Substitutions in an antibody Fv against the cell division protein ZapA

Target, ZapA from Oceanospirillaceae: MSQDARTVTVKLLDKEYTISCPDGAEAELLASADYLDAKMREIKTSGKIVGLERIAVMAALNMSHELIRSREQSRSSVEMQLRRLGHKIDQSLERMEQPDTPPENLS
Starting antibody Fv, VH and VL: VH: QVQLQQSGAELVRPGTSVKMSCKAAGYTFTDADIGWIKQRPGHGLEWIGDINPADGITNYNEKFKVKATLTADTSSVTAYMQLSSLTSEDSAIYYCTRNFMKLLFYWGQGTLVTVSA VL: DIVMTQSPSSLAMSVGQKVTLSCKSSQSLLDSSGNNFGLAWYQQKPGQSPKMLVYFTSRRHSGVPDRFIGSGSGTDFTLTISSVQAEDLADYFCQQTLSSTLTFGAGTKLELK

Predicted complex (target, then binder):
Amino acid sequence: MSQDARTVTVKLLDKEYTISCPDGAEAELLASADYLDAKMREIKTSGKIVGLERIAVMAALNMSHELIRSREQSRSSVEMQLRRLGHKIDQSLERMEQPDTPPENLS
Amino acid sequence: QVQLQQSGAELVRPGTSVKMSCKAAGYTFTDADIGWIKQRPGHGLEWIGDINPADGITNYNEKFKVKATLTADTSSVTAYMQLSSLTSEDSAIYYCTRNFMKLLFYWGQGTLVTVSA
Amino acid sequence: DIVMTQSPSSLAMSVGQKVTLSCKSSQSLLDSSGNNFGLAWYQQKPGQSPKMLVYFTSRRHSGVPDRFIGSGSGTDFTLTISSVQAEDLADYFCQQTLSSTLTFGAGTKLELK
Repeated sequence: MSQDARTVTVKLLDKEYTISCPDGAEAELLASADYLDAKMREIKTSGKIVGLERIAVMAALNMSHELIRSREQSRSSVEMQLRRLGHKIDQSLERMEQPDTPPENLS
Repeated sequence: QVQLQQSGAELVRPGTSVKMSCKAAGYTFTDADIGWIKQRPGHGLEWIGDINPADGITNYNEKFKVKATLTADTSSVTAYMQLSSLTSEDSAIYYCTRNFMKLLFYWGQGTLVTVSA
Repeated sequence: DIVMTQSPSSLAMSVGQKVTLSCKSSQSLLDSSGNNFGLAWYQQKPGQSPKMLVYFTSRRHSGVPDRFIGSGSGTDFTLTISSVQAEDLADYFCQQTLSSTLTFGAGTKLELK
């Protein structure tokens, strides 16, 4: 294998997967796999879902939900930047929106 | 091989500013956040903040929000930290790190800042 | 901020002895799903940058010797070195990874007798 095209082997529910890994990402990819494996084992242990594919889909949905909640809790910074931009736009529009008389062409 | 190469030691006077660098190599610079850590002798480690080089979005420890400014330049593959209004409390070793899920697998060698009257 | 408290502040040991380092957090480091992933341990040898030893409480980073054992849950965590070697002379720091504000313990200095 070349220095630029590395692979790592991860375990998910005791099955091995060999995946490509960018240089310098091995440790973080292994940590990501450990996190995913824990989520999949939680679902498997519940006993409600059978099959590797269904367990993986549920884990992905749960992790997507966690990500979305995390972004919502940190949105105040982004929302404040958007409010500043909106304020500048409103100021520009107010300078352009001096009384706008609609056409009175009623026939 | 991931490398974070930091700029050299700084000897500066109180009330001035200093800007240090952290040059990344061995990975795609925009793929990971760059974090900054302060270490004073006899004290532990303090997280200053991090920056996403892809979009310039920063997160700061409240303690350092006024003190530190984090930037990144993708063309030079370098992250920067500027410290303003220096006091003796700013004398420390400052590390850059790659921050992944709050895990710090890669560290620069550190930049020593000495603030001396 | 989550306060991380390490003990002892320093410890002198002979080669071959078992060492247990304590790290306590001011609040539980279990995530909202109950996972015990919120603690990492770093080693810093004299004159060097910190180096990751353990993440997710008990997972050894690649290349870390088997004698380093992370354990604990909730608010009480330990790093055990089962048989200390001369090269283990260092400062050891714990770090919580649960909060968006990263915090570290003050460290334990391991010295060789």

ZapA is a bacterial protein that associates with the division protein FtsZ. The Fv sits over a loop, Asp23 to Ala25, and the helical residues that follow, from Ala27 to Glu42. This surface mixes small residues (Ala27, Ala31, Ala38) with acids (Glu28, Asp34, Glu42), plus Tyr35 and Lys39. Numbering runs sequentially along each chain, not by an antibody scheme. Nothing here has been made or tested in a laboratory: structures and binding effects alike are computed.

In the starting model, VH Arg98 in CDR-H3 hydrogen-bonds to the backbone of target Gly24 and forms a salt bridge with target Glu28. Around it, VH Phe100 and Phe105 pack against Glu28, with Phe105 also covering Ala27, and VH Met101 lies on Tyr35. From VL, Phe37, Tyr55 and Phe56 cover the stretch from Ala31 to Ala38, Ser33 hydrogen-bonds to Lys39 and Glu66, and Arg59 pairs with Asp34. This design is the first incumbent.

The first mutant is VH Gly26Ser/Phe105Leu with VL Phe56Met. Gly26, in CDR-H1, lightly touches the target's Asp23 and Gly24; Phe105 packs on Ala27 and Glu28; Phe56, in CDR-L2, packs on Ala31, Asp34 and Tyr35. The mutant scores below the incumbent, which stays. Its modelled pose is too uncertain to read contacts from. Both Phe replacements give up an aromatic ring, a possible cause, but the three substitutions are not separated.

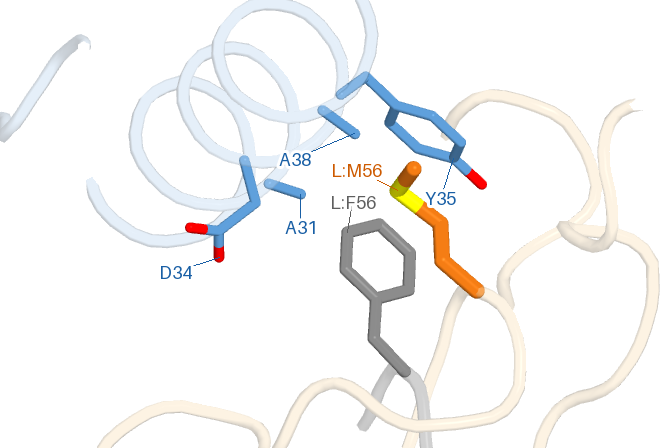
Close-up of VL Phe56Met, old side chain gray and new one orange, with target residues Ala31, Asp34, Tyr35 and Ala38 in blue. These views use one predicted model apiece and draw its polar contacts as dashes; some don't hold up in repeat predictions, and the text doesn't count them.

Next comes VH Gly26Ala/Leu103Arg with VL Tyr55Arg. Leu103, in CDR-H3, only grazes target Ala31, while Tyr55, a framework residue, packs on Ala31 and hydrogen-bonds to Asp34. The calculation disfavors this mutant, and the incumbent is kept. Again the pose cannot be trusted in detail. Arg55 could in principle pair with Asp34, so charge alone does not explain the result; the loss of the tyrosine ring may matter.

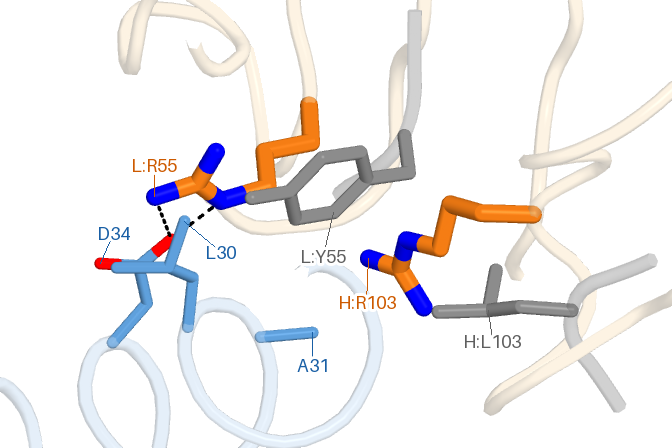
Close-up of VL Tyr55Arg and VH Leu103Arg, with target residues Leu30, Ala31 and Asp34.

The third mutant joins VH Asp55Glu to VL Asn35Ser/His61Ala. Asp55, in CDR-H2, has no steady contact with the target; Asn35, in CDR-L1, brushes Ala38 and Lys39; His61, in CDR-L2, brushes Ala27. Computed binding is essentially unchanged, and none of the three is carried forward. The pose shifts, Ser35 hydrogen-bonds to the target's Lys39 and Glu42, and Ala61 loses its light touch. A small hydroxyl seems to suit this polar patch, though any gain is not visible in the ranking.

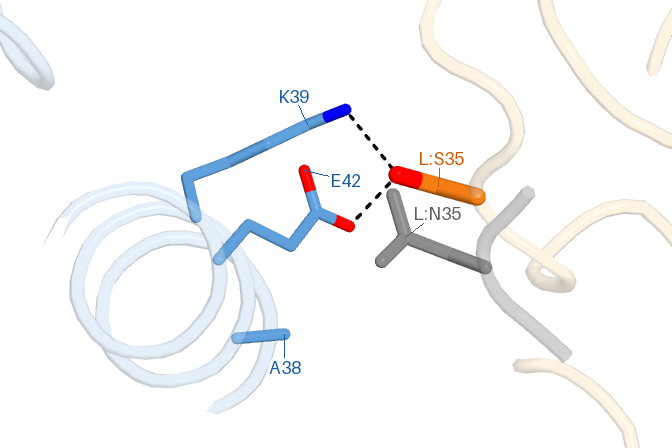
Close-up of VL Asn35Ser, with target residues Ala38, Lys39 and Glu42.

VH Tyr27His/Leu103Val and VL Ser33Arg are then combined. Tyr27, in CDR-H1, lightly touches target Asp23, Leu103 grazes Ala31, and Ser33, in CDR-L1, hydrogen-bonds to Lys39 and Glu66. This is expected to be a weaker binder than the incumbent, which remains in place. No dependable contacts emerge from the model. One plausible reason is that Arg33 brings positive charge towards the target's Lys39.

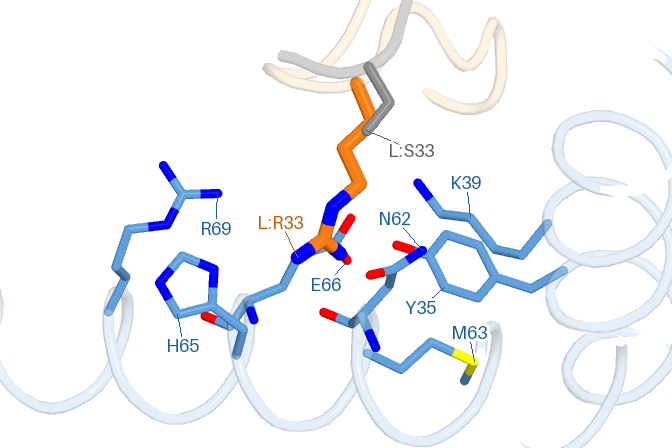
Close-up of VL Ser33Arg, laid onto the earlier design's pose, with target residues Tyr35, Lys39, Asn62, Met63, His65, Glu66 and Arg69.

VH Phe105Tyr meets VL Ser33Gly/Tyr55Gln in the following mutant. The old Phe105 packs on the target's Ala27 and Glu28, Ser33 bonds to Lys39 and Glu66, and Tyr55 covers Ala31 and reaches Asp34. Computed binding goes down, so all three are dropped. The new arrangement is not resolved with confidence. Glycine has no side chain with which to replace the serine's hydrogen bonds, which may contribute.

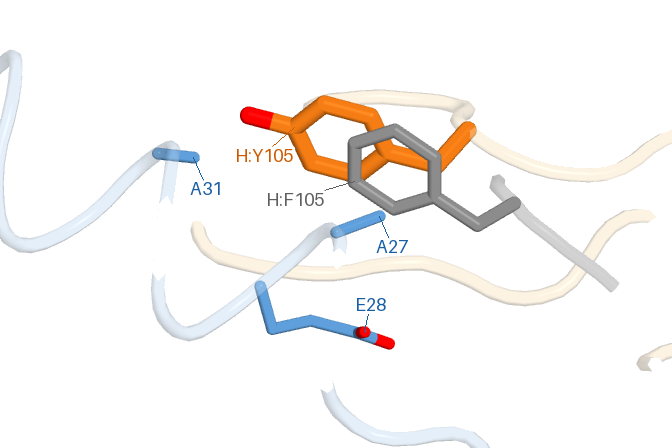
Close-up of VH Phe105Tyr, with target residues Ala27, Glu28 and Ala31.

Another mutant carries VH Arg98Tyr and VL Ser32Pro/Phe37Leu. Arg98 holds Gly24 and Glu28 of the target, Ser32 has no steady contact, and Phe37, in CDR-L1, packs on Tyr35 and Ala38. The calculation places it level with the incumbent, and the substitutions are not kept. In a shifted pose, Tyr98 hydrogen-bonds to Glu28 and Leu37 still packs on Tyr35 and Ala38. VH Phe100 gains packing on Ala31, and VL Asp31 a salt bridge with Lys39; these gains may offset the lost arginine contacts.

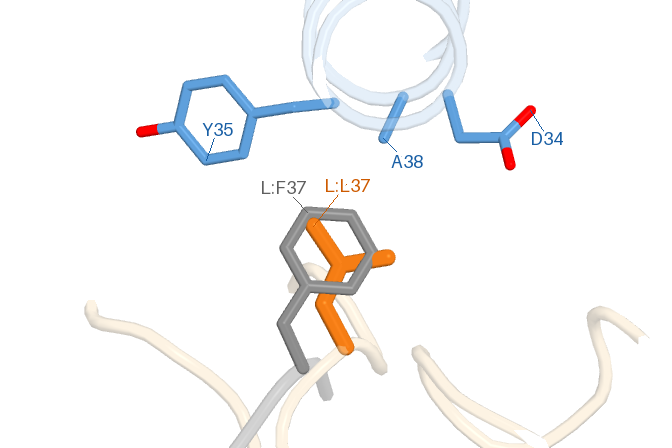
Close-up of VL Phe37Leu, with target residues Asp34, Tyr35 and Ala38.

Two of those positions change differently in VH Arg98Gly with VL Phe37Tyr, starting from the same arginine and phenylalanine contacts. This mutant scores far below the incumbent and is set aside. Its pose is unreliable, but Gly98 cannot supply a charge for target Glu28, a likely part of the loss. The effect of Tyr37 cannot be isolated.

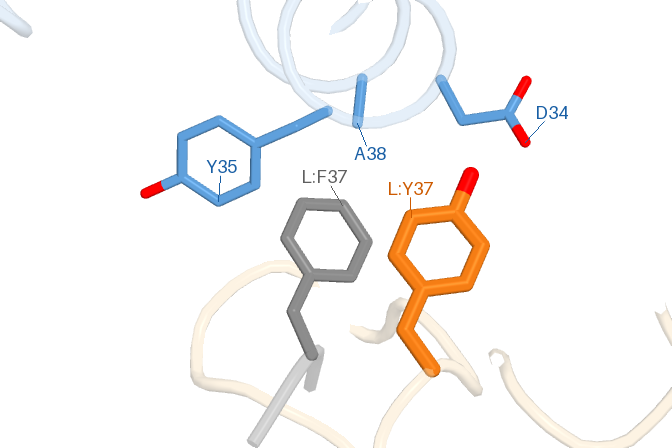
Close-up of VL Phe37Tyr, with target residues Asp34, Tyr35 and Ala38.

The next mutant is confined to VH: Gly26Asp/Arg98Tyr/Met101Phe. Gly26 lightly touches Asp23 and Gly24, Arg98 engages Gly24 and Glu28, and Met101, in CDR-H3, packs on target Tyr35. It is disfavored by the calculation, leaving the incumbent unchanged. No trustworthy contacts are available. Asp26 would put negative charge near the target's Asp23, which could be unfavorable.

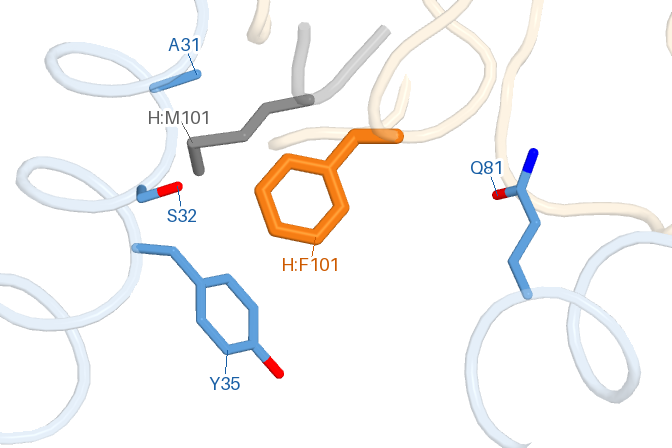
Close-up of VH Met101Phe, with target residues Ala31, Ser32, Tyr35 and Gln81.

Now VH Ala32Ile is paired with VL Phe37Leu. Ala32, in CDR-H1, makes no steady target contact; Phe37 packs on Tyr35 and Ala38. The mutant is favored by the calculation and becomes the incumbent, so both substitutions carry forward. Ile32 now packs on Glu28, Leu37 keeps the packing of its predecessor, and VL Asp31 pairs with Lys39. The larger side chain at VH 32 probably helps by filling space, but the pair was tested together.

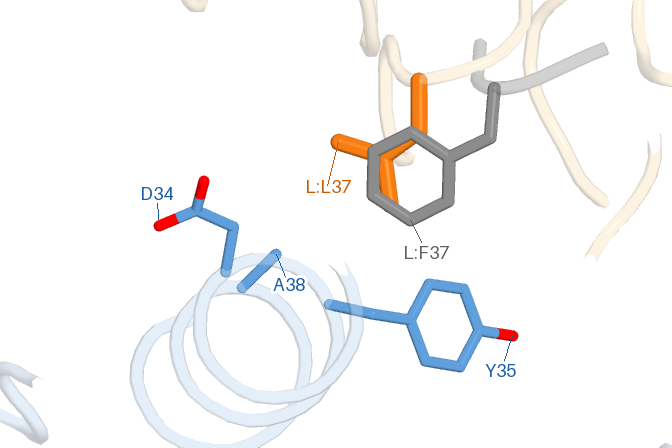
Close-up of VL Phe37Leu in this pairing, with target residues Asp34, Tyr35 and Ala38.

On this new background, VH Tyr27Val/Tyr106Trp alters two light contacts: Tyr27 with the target's Asp23 and Gly24, and Tyr106, in CDR-H3, with Gly24, Ala27 and Glu28. Computed binding falls, and the incumbent holds. Val27 and Trp106 each keep only a slight touch. Elsewhere, Ile32 and Phe105 lose their packing on Glu28, and Arg98 its bond to the Gly24 backbone. The damage thus appears to spread beyond the substituted residues.

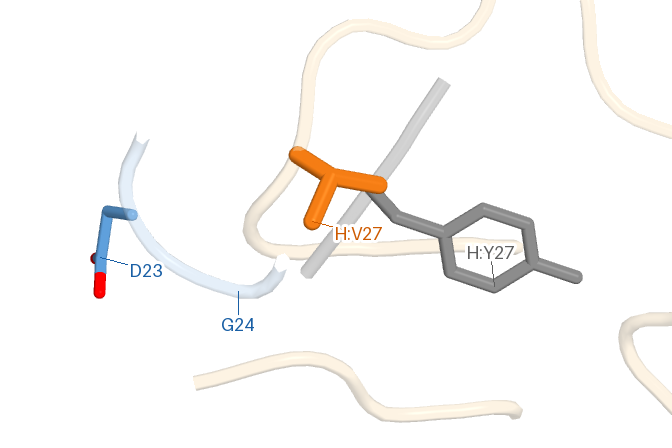
Close-up of VH Tyr27Val, with target residues Asp23 and Gly24.

VH Phe100His and VL Ser33Asp/Asn35Ser follow. Phe100 packs on target Glu28; in this incumbent, Ser33 and Asn35 both hydrogen-bond to Glu42. The mutant scores above the incumbent and replaces it, with all three substitutions retained. His100 still packs on Glu28 while hydrogen-bonding to that residue's backbone and to Ser32. Asp33 forms a salt bridge with Lys39, and Ser35 hydrogen-bonds to it. Added polar contacts are a reasonable explanation, with no single substitution isolated.

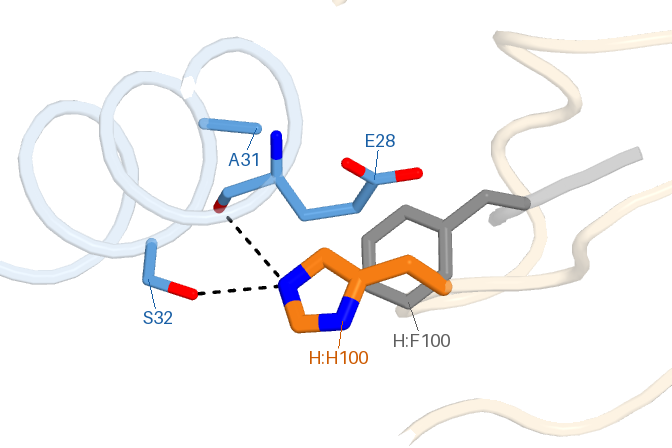
Close-up of VH Phe100His, with target residues Glu28, Ala31 and Ser32.

From there, the mutant VH Asp31Lys with VL Asp33Ser/Arg59Lys is built. VH Asp31, in CDR-H1, has no steady contact, VL Asp33 pairs with the target's Lys39, and Arg59, in CDR-L2, packs on and pairs with Asp34. It is expected to be a stronger binder, and becomes the incumbent with all three substitutions. VH Lys31 still touches nothing steadily; Ser33 hydrogen-bonds to Lys39; Lys59 packs on Asp34 without the salt bridge. VH Tyr27 gains packing on Gly24 and VL Ser35 a bond to Glu42, but VH Lys65 sits near the like-charged Arg84. These mixed contacts do not clearly explain the gain.

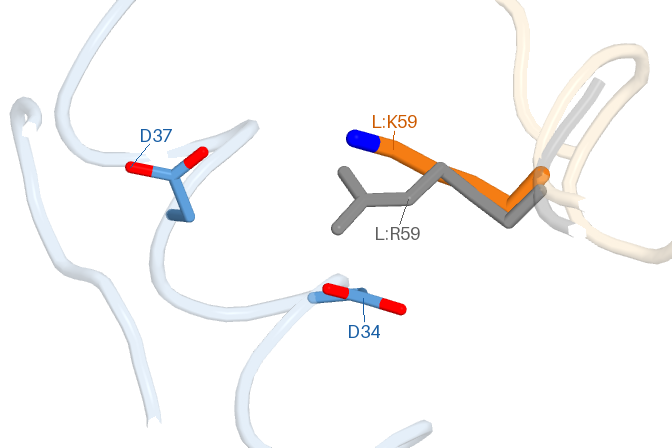
Close-up of VL Arg59Lys, with target residues Asp34 and Asp37.

VH Ile32Ser/Phe105Leu and VL Lys59Arg are substituted next. Ile32 packs on target Glu28, Phe105 on Ala27, Glu28 and Ala31, and Lys59 on Asp34. The result is a near tie, and the incumbent stays. Ser32 hydrogen-bonds to Glu28, while Leu105 keeps Ala27 and Glu28 but loses Ala31. Arg59 pairs with Asp34 and Asp37 yet lies close to Arg41. Gains and losses seem to balance.

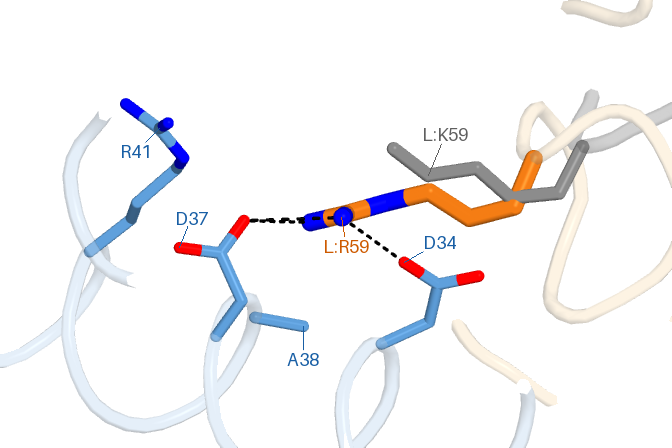
Close-up of VL Lys59Arg, with target residues Asp34, Asp37, Ala38 and Arg41.

VH Tyr27Thr/Arg98Tyr/Phe105Tyr touches three contact positions: Tyr27 packs on Gly24, Arg98 binds Gly24 and Glu28, and Phe105 packs on Ala27, Glu28 and Ala31. Computed binding drops sharply, and none is kept. Thr27 has no steady contact, Tyr98 only skims target Glu28, and Tyr105 loses Ala31. VH Val2 and Ile32 also lose their packing. Tyrosine's lack of positive charge at position 98 is a probable factor.

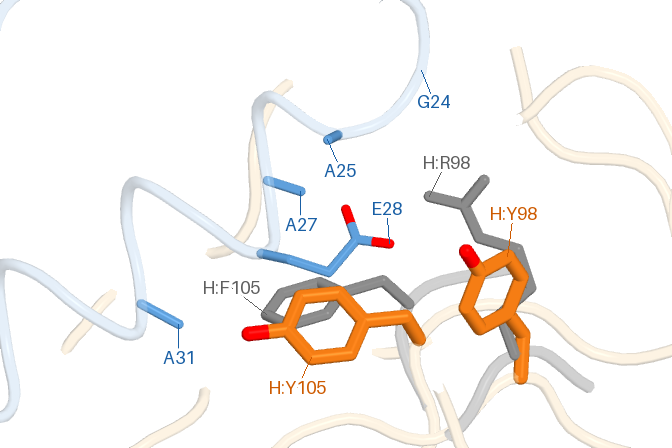
Close-up of VH Phe105Tyr and Arg98Tyr, with target residues Gly24, Ala25, Ala27, Glu28 and Ala31.

In VH Arg98Ala/Leu103Phe/Phe105Ile, the old Arg98 and Phe105 make the contacts just described, and Leu103 grazes target Ala31. The calculation strongly disfavors the mutant; the incumbent survives. Ala98 and Phe103 hold no steady contact, and Ile105 keeps Ala27 and Glu28 but not Ala31. Alanine is too short and uncharged to replace the arginine, a likely contributor.

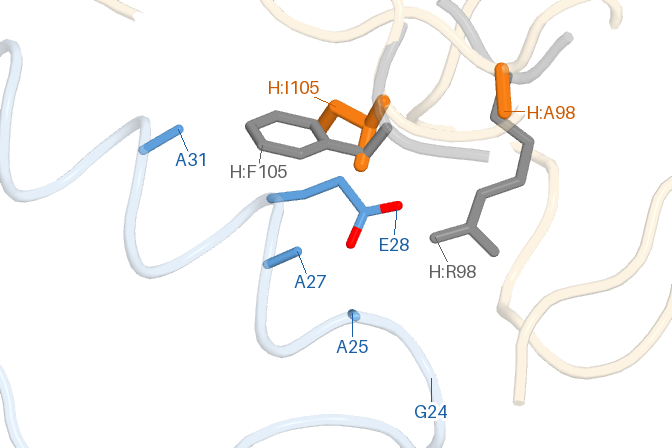
Close-up of VH Phe105Ile and Arg98Ala, with target residues Gly24, Ala25, Ala27, Glu28 and Ala31.

A more conservative change at the same arginine appears in VH Gly26Ser/Arg98Lys with VL Tyr55Thr. Gly26 lightly touches Asp23 and Gly24, Arg98 engages Gly24 and Glu28, and Tyr55 packs on Ala31 and Asp34 while hydrogen-bonding to Asp34. The mutant scores far below the incumbent and is not adopted. Lys98 keeps the salt bridge with Glu28 but loses the bond to the Gly24 backbone; Ser26 and Thr55 have no steady contacts, and Phe105 no longer packs on Glu28. Positive charge alone seems insufficient here, although the tyrosine's loss may weigh as much.

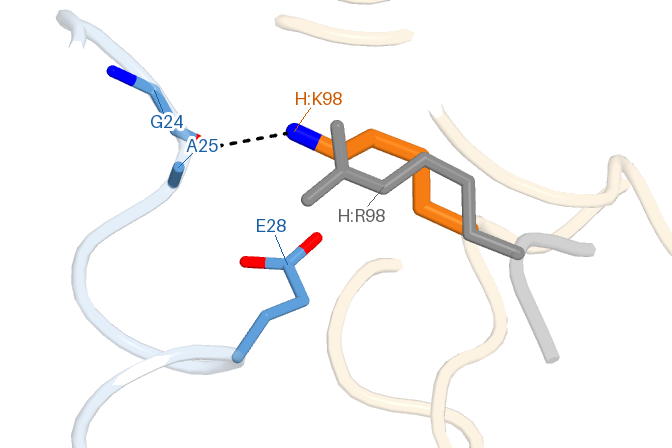
Close-up of VH Arg98Lys, with target residues Gly24, Ala25 and Glu28.

VH Ile32Arg joins VL Ser35Lys/His61Trp in the next mutant. Ile32 packs on target Glu28, Ser35 hydrogen-bonds to Lys39 and Glu42, and His61 brushes Ala27. Computed binding is far lower, and the incumbent is retained. The model gives no reliable new contacts. Lys35 may repel the target's Lys39, but the three effects cannot be separated.

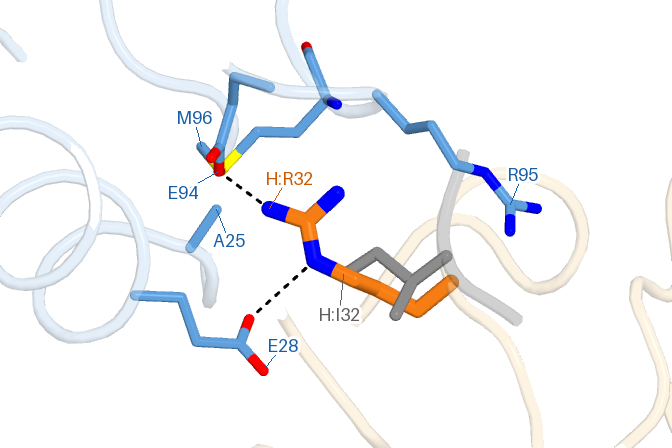
Close-up of VH Ile32Arg, with target residues Ala25, Glu28, Glu94, Arg95 and Met96.

The overall best is therefore the incumbent carrying VH Asp31Lys/Ala32Ile/Phe100His and VL Asn35Ser/Phe37Leu/Arg59Lys. It ranks far above the starting design, with moderate confidence in its predicted interface.

Final design, VH and VL: VH: QVQLQQSGAELVRPGTSVKMSCKAAGYTFTKIDIGWIKQRPGHGLEWIGDINPADGITNYNEKFKVKATLTADTSSVTAYMQLSSLTSEDSAIYYCTRNHMKLLFYWGQGTLVTVSA VL: DIVMTQSPSSLAMSVGQKVTLSCKSSQSLLDSSGSNLGLAWYQQKPGQSPKMLVYFTSKRHSGVPDRFIGSGSGTDFTLTISSVQAEDLADYFCQQTLSSTLTFGAGTKLELK

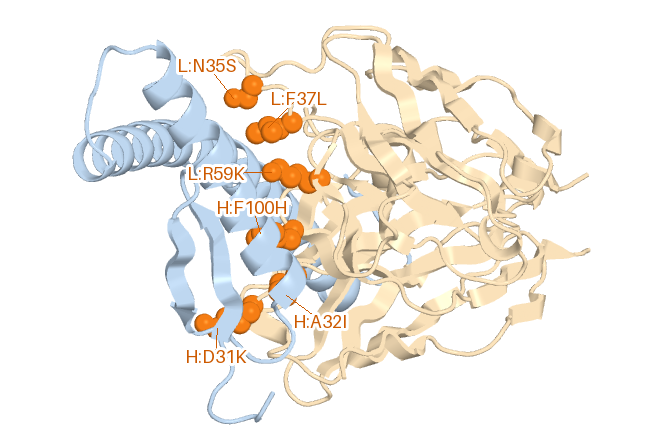
The whole final complex, with the target pale blue, the binder pale orange and the side chains that differ from the start shown as orange spheres.

What the predictions favor is a binder that anchors the Gly24–Glu28 end and covers the helix beyond it. At VH 98, arginine is the best-supported choice, reaching both the Gly24 backbone and Glu28. Glycine, alanine and lysine all accompany large predicted losses; tyrosine ties once but falls behind twice, always alongside other changes. Near it, VH 105 favors a bulky nonpolar side chain, ideally phenylalanine: leucine loses once and ties once, while the tyrosine and isoleucine mutants rank lower. Histidine at VH 100 can combine packing with polar contacts, and isoleucine at VH 32 can pack on Glu28, though serine there ties in company.

Towards Tyr35 and Ala38, leucine at VL 37 keeps the nonpolar contact. Tyrosine at VL 55 deserves keeping for Ala31 and Asp34, since every mutant replacing it ranks lower. Around Lys39 and Glu42, small polar residues suit VL 33 and 35, and aspartate at 33 is also tolerated; added positive charge there is best avoided. At VL 59, lysine and arginine both look workable beside Asp34. Changes at VH 26, 27 and 103 have only accompanied losses, so those positions are best left alone, with the caution that none was tested by itself.